# Substitutions in a minibinder against a Piscirickettsia salmonis phage protein

The target is a phage structural protein from Piscirickettsia salmonis.

Target sequence: MSTTSIIPTDTIIIFGAIQITGFAEGSYIKVKRNKKEWNQKIGAYGDMTRIRNLDQSGTITITLQRGMSCNQLLSGIKQIDSQTGNGVYPILIKTGDTTIGAGEHAYITGWPEFEGSTEVTNIEWEFFVADLEMNIGAS

Starting binder sequence: SKRELRRAFLRFLRKMTRRLRELLRFMAANPDDVAAQNRAFDAFLAKNDKDQAEILRMIEEYKRQ

Modelled complex:
């Protein structure tokens, strides 16, 4: 698993046209690659070979307070995606002057789960990113 | 109306998505020029902030009807 980081205070996420900022106390941002880059194979004589996994897909998970205006915009994109199949957009994650992650093909994987059990909760949005470029060590 | 809002939202999405793709290409083409990347990003944010505020205003106006 690739390293994930949560940087709530000075992070800007742009998904398509939607600028997601103003993360509240208790919000989080998780960015990860979906597959290990390297796997190993141990041969009959104990030798090791590393095998590179070329799957560069990633997952971005964020939480927003229920009242944030960004929720309306993300819901609009998800509605259009559900109605038309047009929901793939570029995504960019920047913290301060450092780009943490980027990808040209991302989409919202499903409607946020809410309801039922909790009264004042954050809304969790999940994005799949086909080719996620990560730059976590540069901050 | 609902139709007008949907058309405006789609125009907003198309326009800003094109700008974001242009920004990403610029950053990839200039990987060592962090200052130029940050200037391009700030220009993108300025345009996005105005257009996003307009869409949010239209959504609020529609909900009052």
């Amino acid at each position: 698993m690739s390293t994930t980081s949560i940087i709530p205070t000075d992070t800007i996420i742009i998904f398509g046209a939607i600028q997601i900022t103003g993360f509240a106390e208790g919000s989080y941002i998780k960015v990860k690659r979906n597959k290990k880059e390297w796997n190993q194979k141990i041969g009959a004589y104990g030798d090791m070979t590393r095998i590179r996994n070329l799957d560069q897909s990633g997952t971005i998970t964020i939480t927003l307070q229920r009242g944030m205006s960004c929720n309306q915009l993300l819901s609009g994109i998800k509605q259009i995606d559900s109605q038309t199949g047009n929901g793939v957009y570029p995504i960019l994650i920047k913290t301060g002057d450092t780009t943490i992650g980027a990808g040209e093909h991302a989409y919202i994987t499903g409607w946020p789960e809410f309801e039922g059990s909790t009264e004042v909760t954050n809304i969790e949005w999940e994005f799949f990113v086909a080719d996620l470029e990560m730059n976590i060590g540069a901050s | 109306s609902k139709r007008e809002l949907r058309r405006a939202f789609l125009r907003f999405l198309r326009k800003m998505t094109r700008r974001l793709r242009e920004l990403l290409r610029f950053m990839a083409a200039n990987p060592d020029d962090v200052a130029a990347q940050n200037r391009a990003f700030d220009a993108f944010l300025a345009k996005n902030d105005k257009d996003q505020a307009e869409i949010l205003r239209m959504i609020e106006e529609y909900k009052r009807q």

All structures and binding outcomes described here are computed predictions, not laboratory measurements.

## Trial 1: F41Y

With F41Y, the modelled interface deteriorates relative to the starting design. Phe41, in the binder's second helix, rests against target Ile12, Leu92 and Lys94. Tyrosine adds a polar hydroxyl and loses the Ile12 contact, while binder Asn48 gains a hydrogen bond to target Gln19. These mixed changes leave the cause unclear. The starting design remains the current lead.

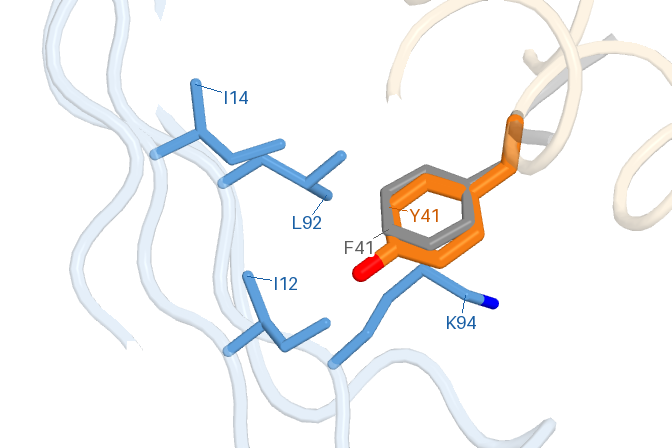
F41Y, with the old side chain in gray, the new one in orange, and target Ile12, Ile14, Leu92 and Lys94 in blue. Each close-up shows one of several predicted models, with close polar atoms joined by dashes; the discussion ignores those that don't recur across predictions.

## Trial 2: R21Q

R21Q, in the first helix, is predicted to be deleterious and is discarded. Arginine and the shorter, uncharged glutamine both lie against target Pro90, so the contacts do not explain the decline.

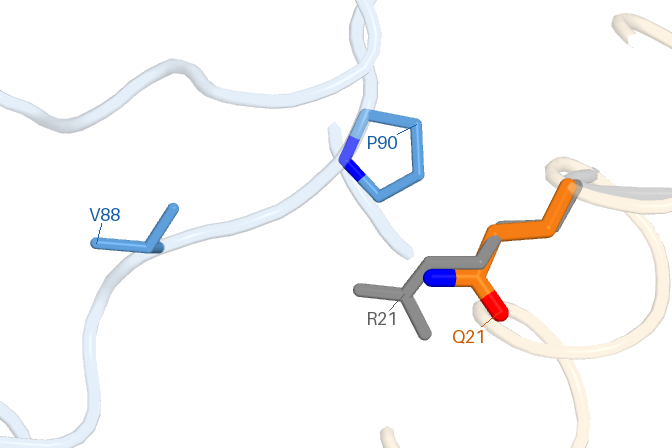
R21Q beside target Val88 and Pro90.

## Trial 3: L20H and I55M

When L20H and I55M are combined, the modelled interaction gets stronger. In the first helix, Leu20 contacts target Ile14, Gly16, Pro90 and Leu92. Histidine keeps Ile14 and Pro90, exchanges Leu92 for Ile91, and hydrogen-bonds to the Gly16 backbone. Binder Phe12 and Thr17 also gain contacts with target Ile18 and Gly16, respectively.

Histidine plausibly suits this site because its ring can both pack and satisfy a polar group in the loop. Position 55, in the second helix, only grazes target Leu73 before and after, although neither substitution is tested alone. Both enter the current lead.

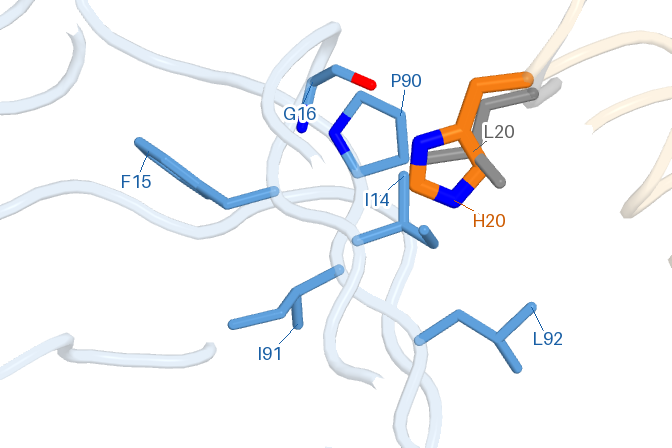
L20H among target Ile14, Phe15, Gly16, Pro90, Ile91 and Leu92.

## Trial 4: R6E

The charge reversal R6E is predicted to be neutral. Arg6, early in the first helix, hydrogen-bonds to target Gln83, whereas glutamate finds no lasting partner. Binder Leu10 also loses contact with target Ile80, suggesting that this end of the interface contributes little. The current lead keeps Arg6.

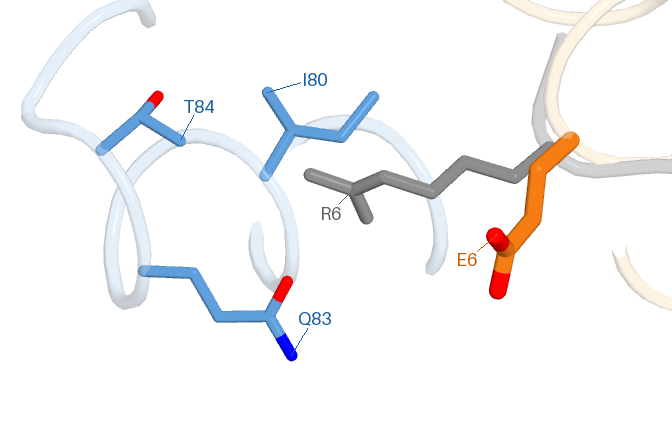
R6E near target Ile80, Gln83 and Thr84.

## Trial 5: M16N

The modelled interface improves with M16N. Both side chains at this first-helix position contact target Ala17, but new hydrogen bonds appear elsewhere: binder Thr17 to the Ala17 backbone, and binder Asn48 to target Gln19. The smaller, polar asparagine may let its neighbours settle against the target loop. M16N joins the current lead.

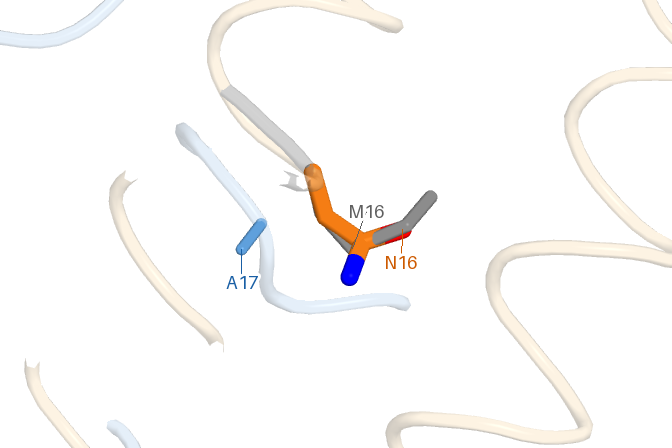
M16N next to target Ala17.

## Trial 6: L10R and Q52F

Together, L10R and Q52F make the modelled interaction weaker. In the first helix, Arg10 only brushes target Ile80, against which leucine had packed. In the second, Phe52 keeps contact with target Leu73 but cannot reproduce glutamine's hydrogen bond to the target Gln19 backbone.

Binder Thr17 also loses its hold on target Gly16 and Ala17. The lost backbone bonds may outweigh gains elsewhere, including a bond from binder Asp49 to target Gln19, but neither substitution can be blamed alone. Both are dropped.

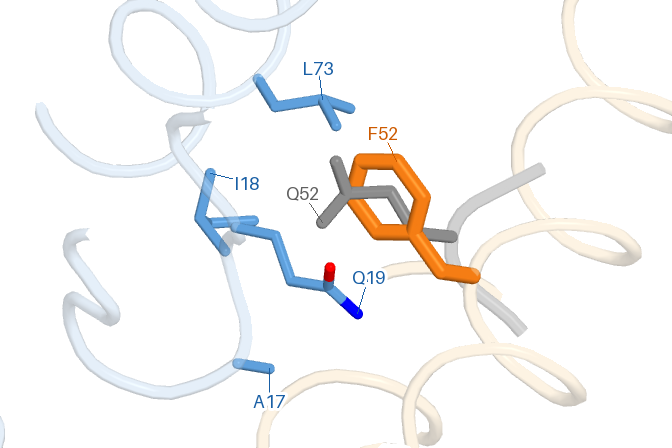
Q52F with target Ala17, Ile18, Gln19 and Leu73.

## Trial 7: L13E and K63S

Pairing L13E with K63S leaves the modelled interaction about as strong as before. In the first helix, Glu13 retains leucine's contact with target Ile77, adds Tyr89 and Ala17, and hydrogen-bonds to the Ala17 backbone. Ser63, late in the second helix, gives up lysine's bond to target Gln72. Gains and losses may cancel, or each may be small. Neither substitution is kept.

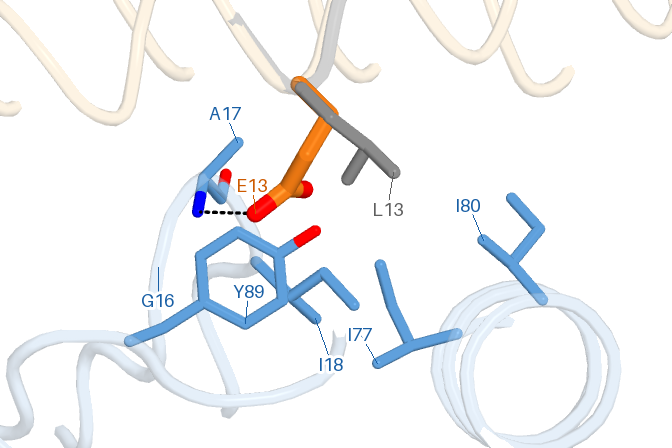
L13E among target Gly16, Ala17, Ile18, Ile77, Ile80 and Tyr89.

## Trial 8: K63M

K63M is predicted to be neutral and is not adopted. Methionine lacks lysine's amino group, so the hydrogen bond to target Gln72 gives way to a glancing contact. That bond appears dispensable, as is common where water competes for polar groups.

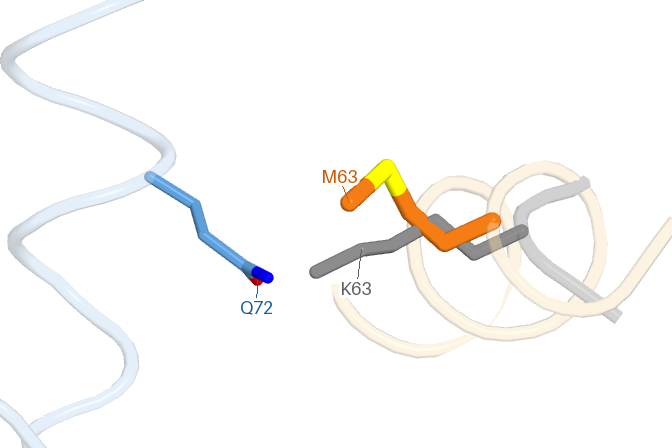
K63M beside target Gln72.

## Trial 9: V34K

V34K makes no appreciable difference to predicted binding. Val34, in the second helix, skims target Asp97. Lysine could in principle form a salt bridge there, but it makes no persistent contact with the target. The current lead stands.

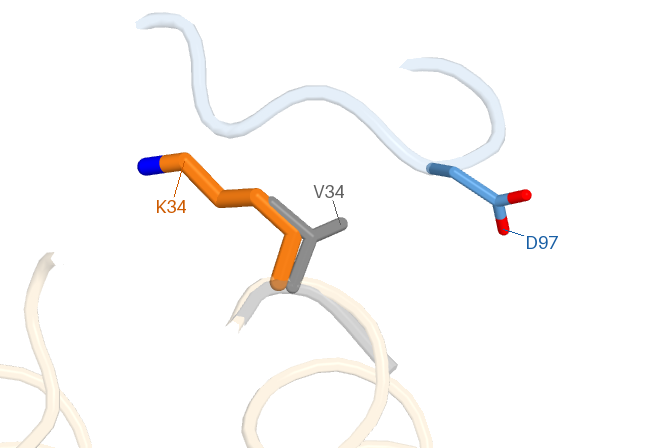
V34K near target Asp97.

## Trial 10: L13V and L45K

The modelled interaction holds steady with L13V and L45K. Val13 preserves the contact with target Ile77 and adds Tyr89. In the second helix, Lys45 meets target Ile12 and Gln19 as leucine did, probably through its hydrocarbon stem. Neither substitution is carried forward.

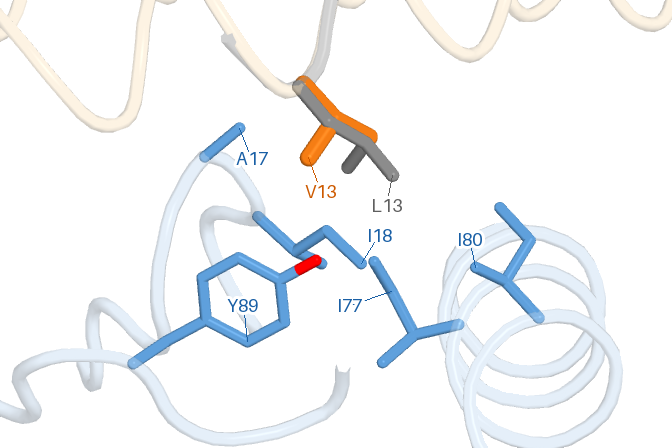
L13V among target Ala17, Ile18, Ile77, Ile80 and Tyr89.

## Trial 11: R21I and F41V

In combination, R21I and F41V are predicted to be neutral. Ile21 maintains the contact with target Pro90, while the small Val41 loses target Ile12 and Leu92 and keeps Lys94. Other contacts shift in both directions, and additions such as binder His20 against target Phe15 may compensate. The current lead is unchanged.

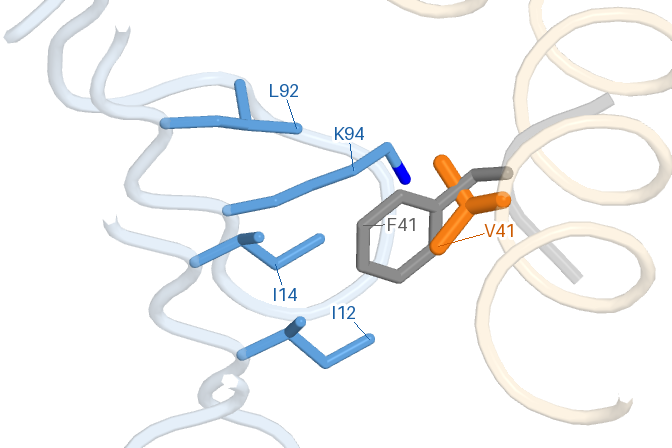
F41V with target Ile12, Ile14, Leu92 and Lys94.

## Trial 12: L10Y

With L10Y, the modelled interface neither improves nor deteriorates. Tyrosine takes over leucine's contact with target Ile80, so the site seems to accommodate a ring. Binder Phe9 loses target Ile77 and binder Asn48 loses its bond to target Gln19, at no evident net cost. Leu10 stays.

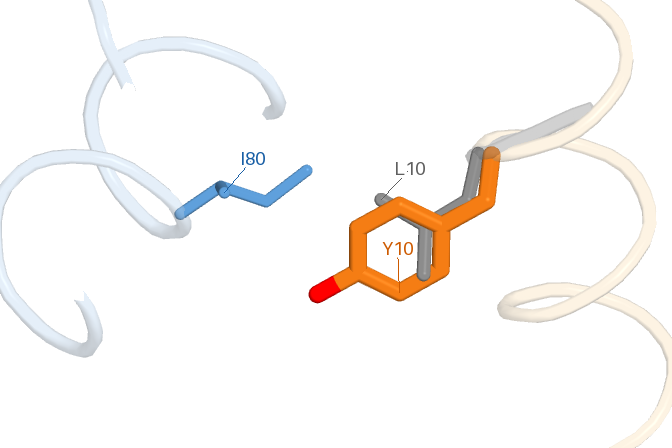
L10Y next to target Ile80.

## Trial 13: F41Y and M58K

F41Y combined with M58K is predicted to be neutral. Tyr41 exchanges target Ile12 for Ile14 while retaining Leu92 and Lys94. Position 58, in the second helix, has no stable target contact with either side chain. The Ile14 contact might explain the contrast with trial 1, but the current lead has changed and M58K is also present. The pair is set aside.

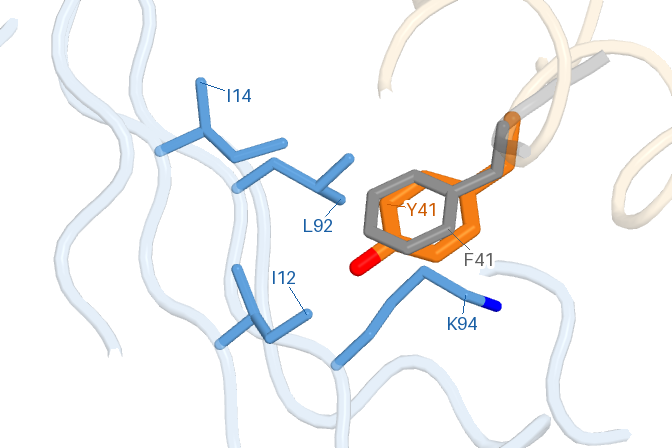
F41Y with target Ile12, Ile14, Leu92 and Lys94.

## Trial 14: T17L and D49L

The modelled interaction gets weaker with T17L and D49L. Leu17 preserves threonine's contacts with target Gly16, Tyr89 and Pro90, but has no hydroxyl to bond to the Ala17 backbone. Position 49, in the second helix, remains in marginal contact with target Gln19. The missing hydroxyl is a plausible cause, although an effect of D49L cannot be excluded. Both are discarded.

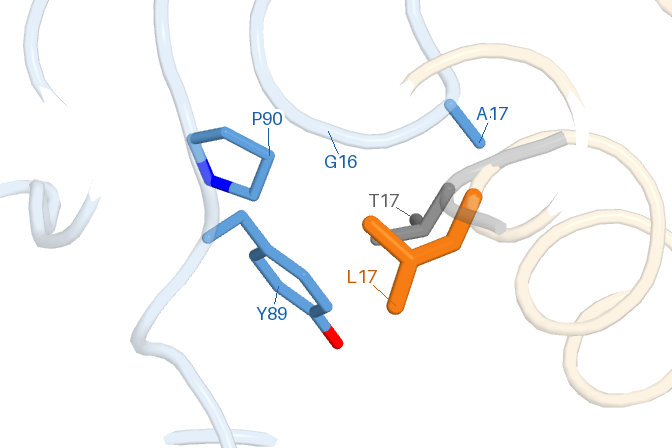
T17L among target Gly16, Ala17, Tyr89 and Pro90.

## Trial 15: F41Q and Q52Y

With F41Q and Q52Y, the modelled interface deteriorates sharply. Gln41 hydrogen-bonds to target Lys94 but abandons Ile12 and Leu92, and binder Leu45 also loses target Ile12. Tyr52 keeps glutamine's contacts, including the bond to the target Gln19 backbone, and adds target Ile18.

A polar amide beside a hydrophobic patch, or a bulky ring at position 52, may be costly, but the contacts do not readily account for so large a decline. Neither substitution is retained.

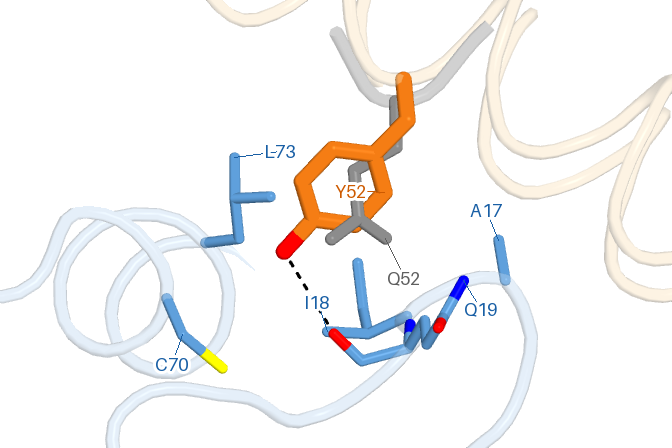
Q52Y among target Ala17, Ile18, Gln19, Cys70 and Leu73.

## Trial 16: F41A

F41A is predicted to be neutral. Alanine relinquishes target Ile12, Leu92 and Lys94, while binder Asp49 gains a hydrogen bond to target Gln19. The ring therefore seems dispensable in the current lead, and its absence alone is unlikely to explain trial 15. With nothing gained overall, Phe41 stays.

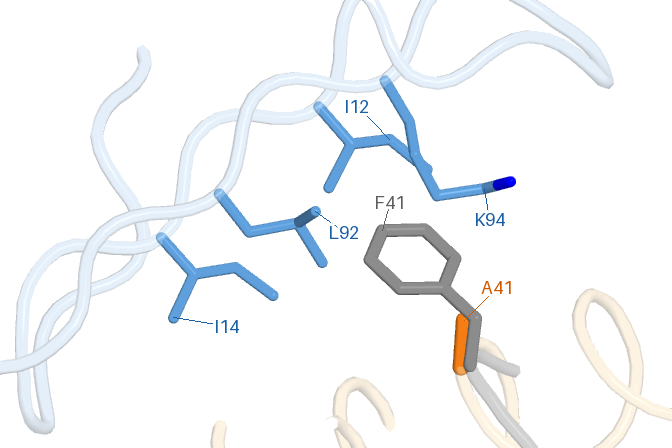
F41A with target Ile12, Ile14, Leu92 and Lys94.

## The design with M16N, L20H and I55M

The best design overall is the one from trial 5, whose modelled interaction is far stronger than that of the starting design. Its interface is predicted with confidence.

Final sequence: SKRELRRAFLRFLRKNTRRHRELLRFMAANPDDVAAQNRAFDAFLAKNDKDQAEMLRMIEEYKRQ

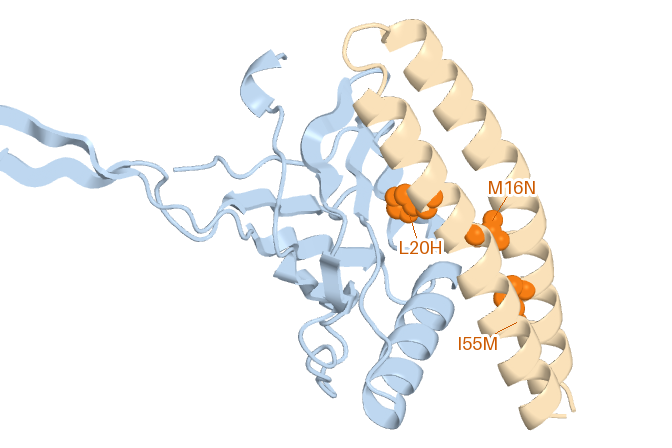
The final complex, with the target in pale blue, the binder in pale orange, and the M16N, L20H and I55M side chains as orange spheres.

## What this target wants from a binder

The predictions favor polar side chains that reach the target backbone from Gly16 to Gln19. Binder His20, Thr17, Asn48 and Gln52 supply these hydrogen bonds, and asparagine is preferred to methionine at position 16. Hydrophobic packing surrounds them: binder Phe9, Leu13 and Leu56 cover the target helix around Leu73 and Ile77, while binder Leu24, Met27 and Phe44 meet the strands bearing target Leu92 and Ile14. Of these packing positions, only 13 is varied.

Binder positions 6, 13, 34, 45, 58 and 63 tolerate the replacements tried, some only in pairs, without predicted benefit. Position 41 accepts even alanine.

The predictions argue against R21Q and F41Y on the starting design, and against the pairs that place leucine at 17 and 49, arginine at 10 with phenylalanine at 52, and especially glutamine at 41 with tyrosine at 52. They favor keeping modestly sized, hydrogen-bonding side chains at positions 17 and 52.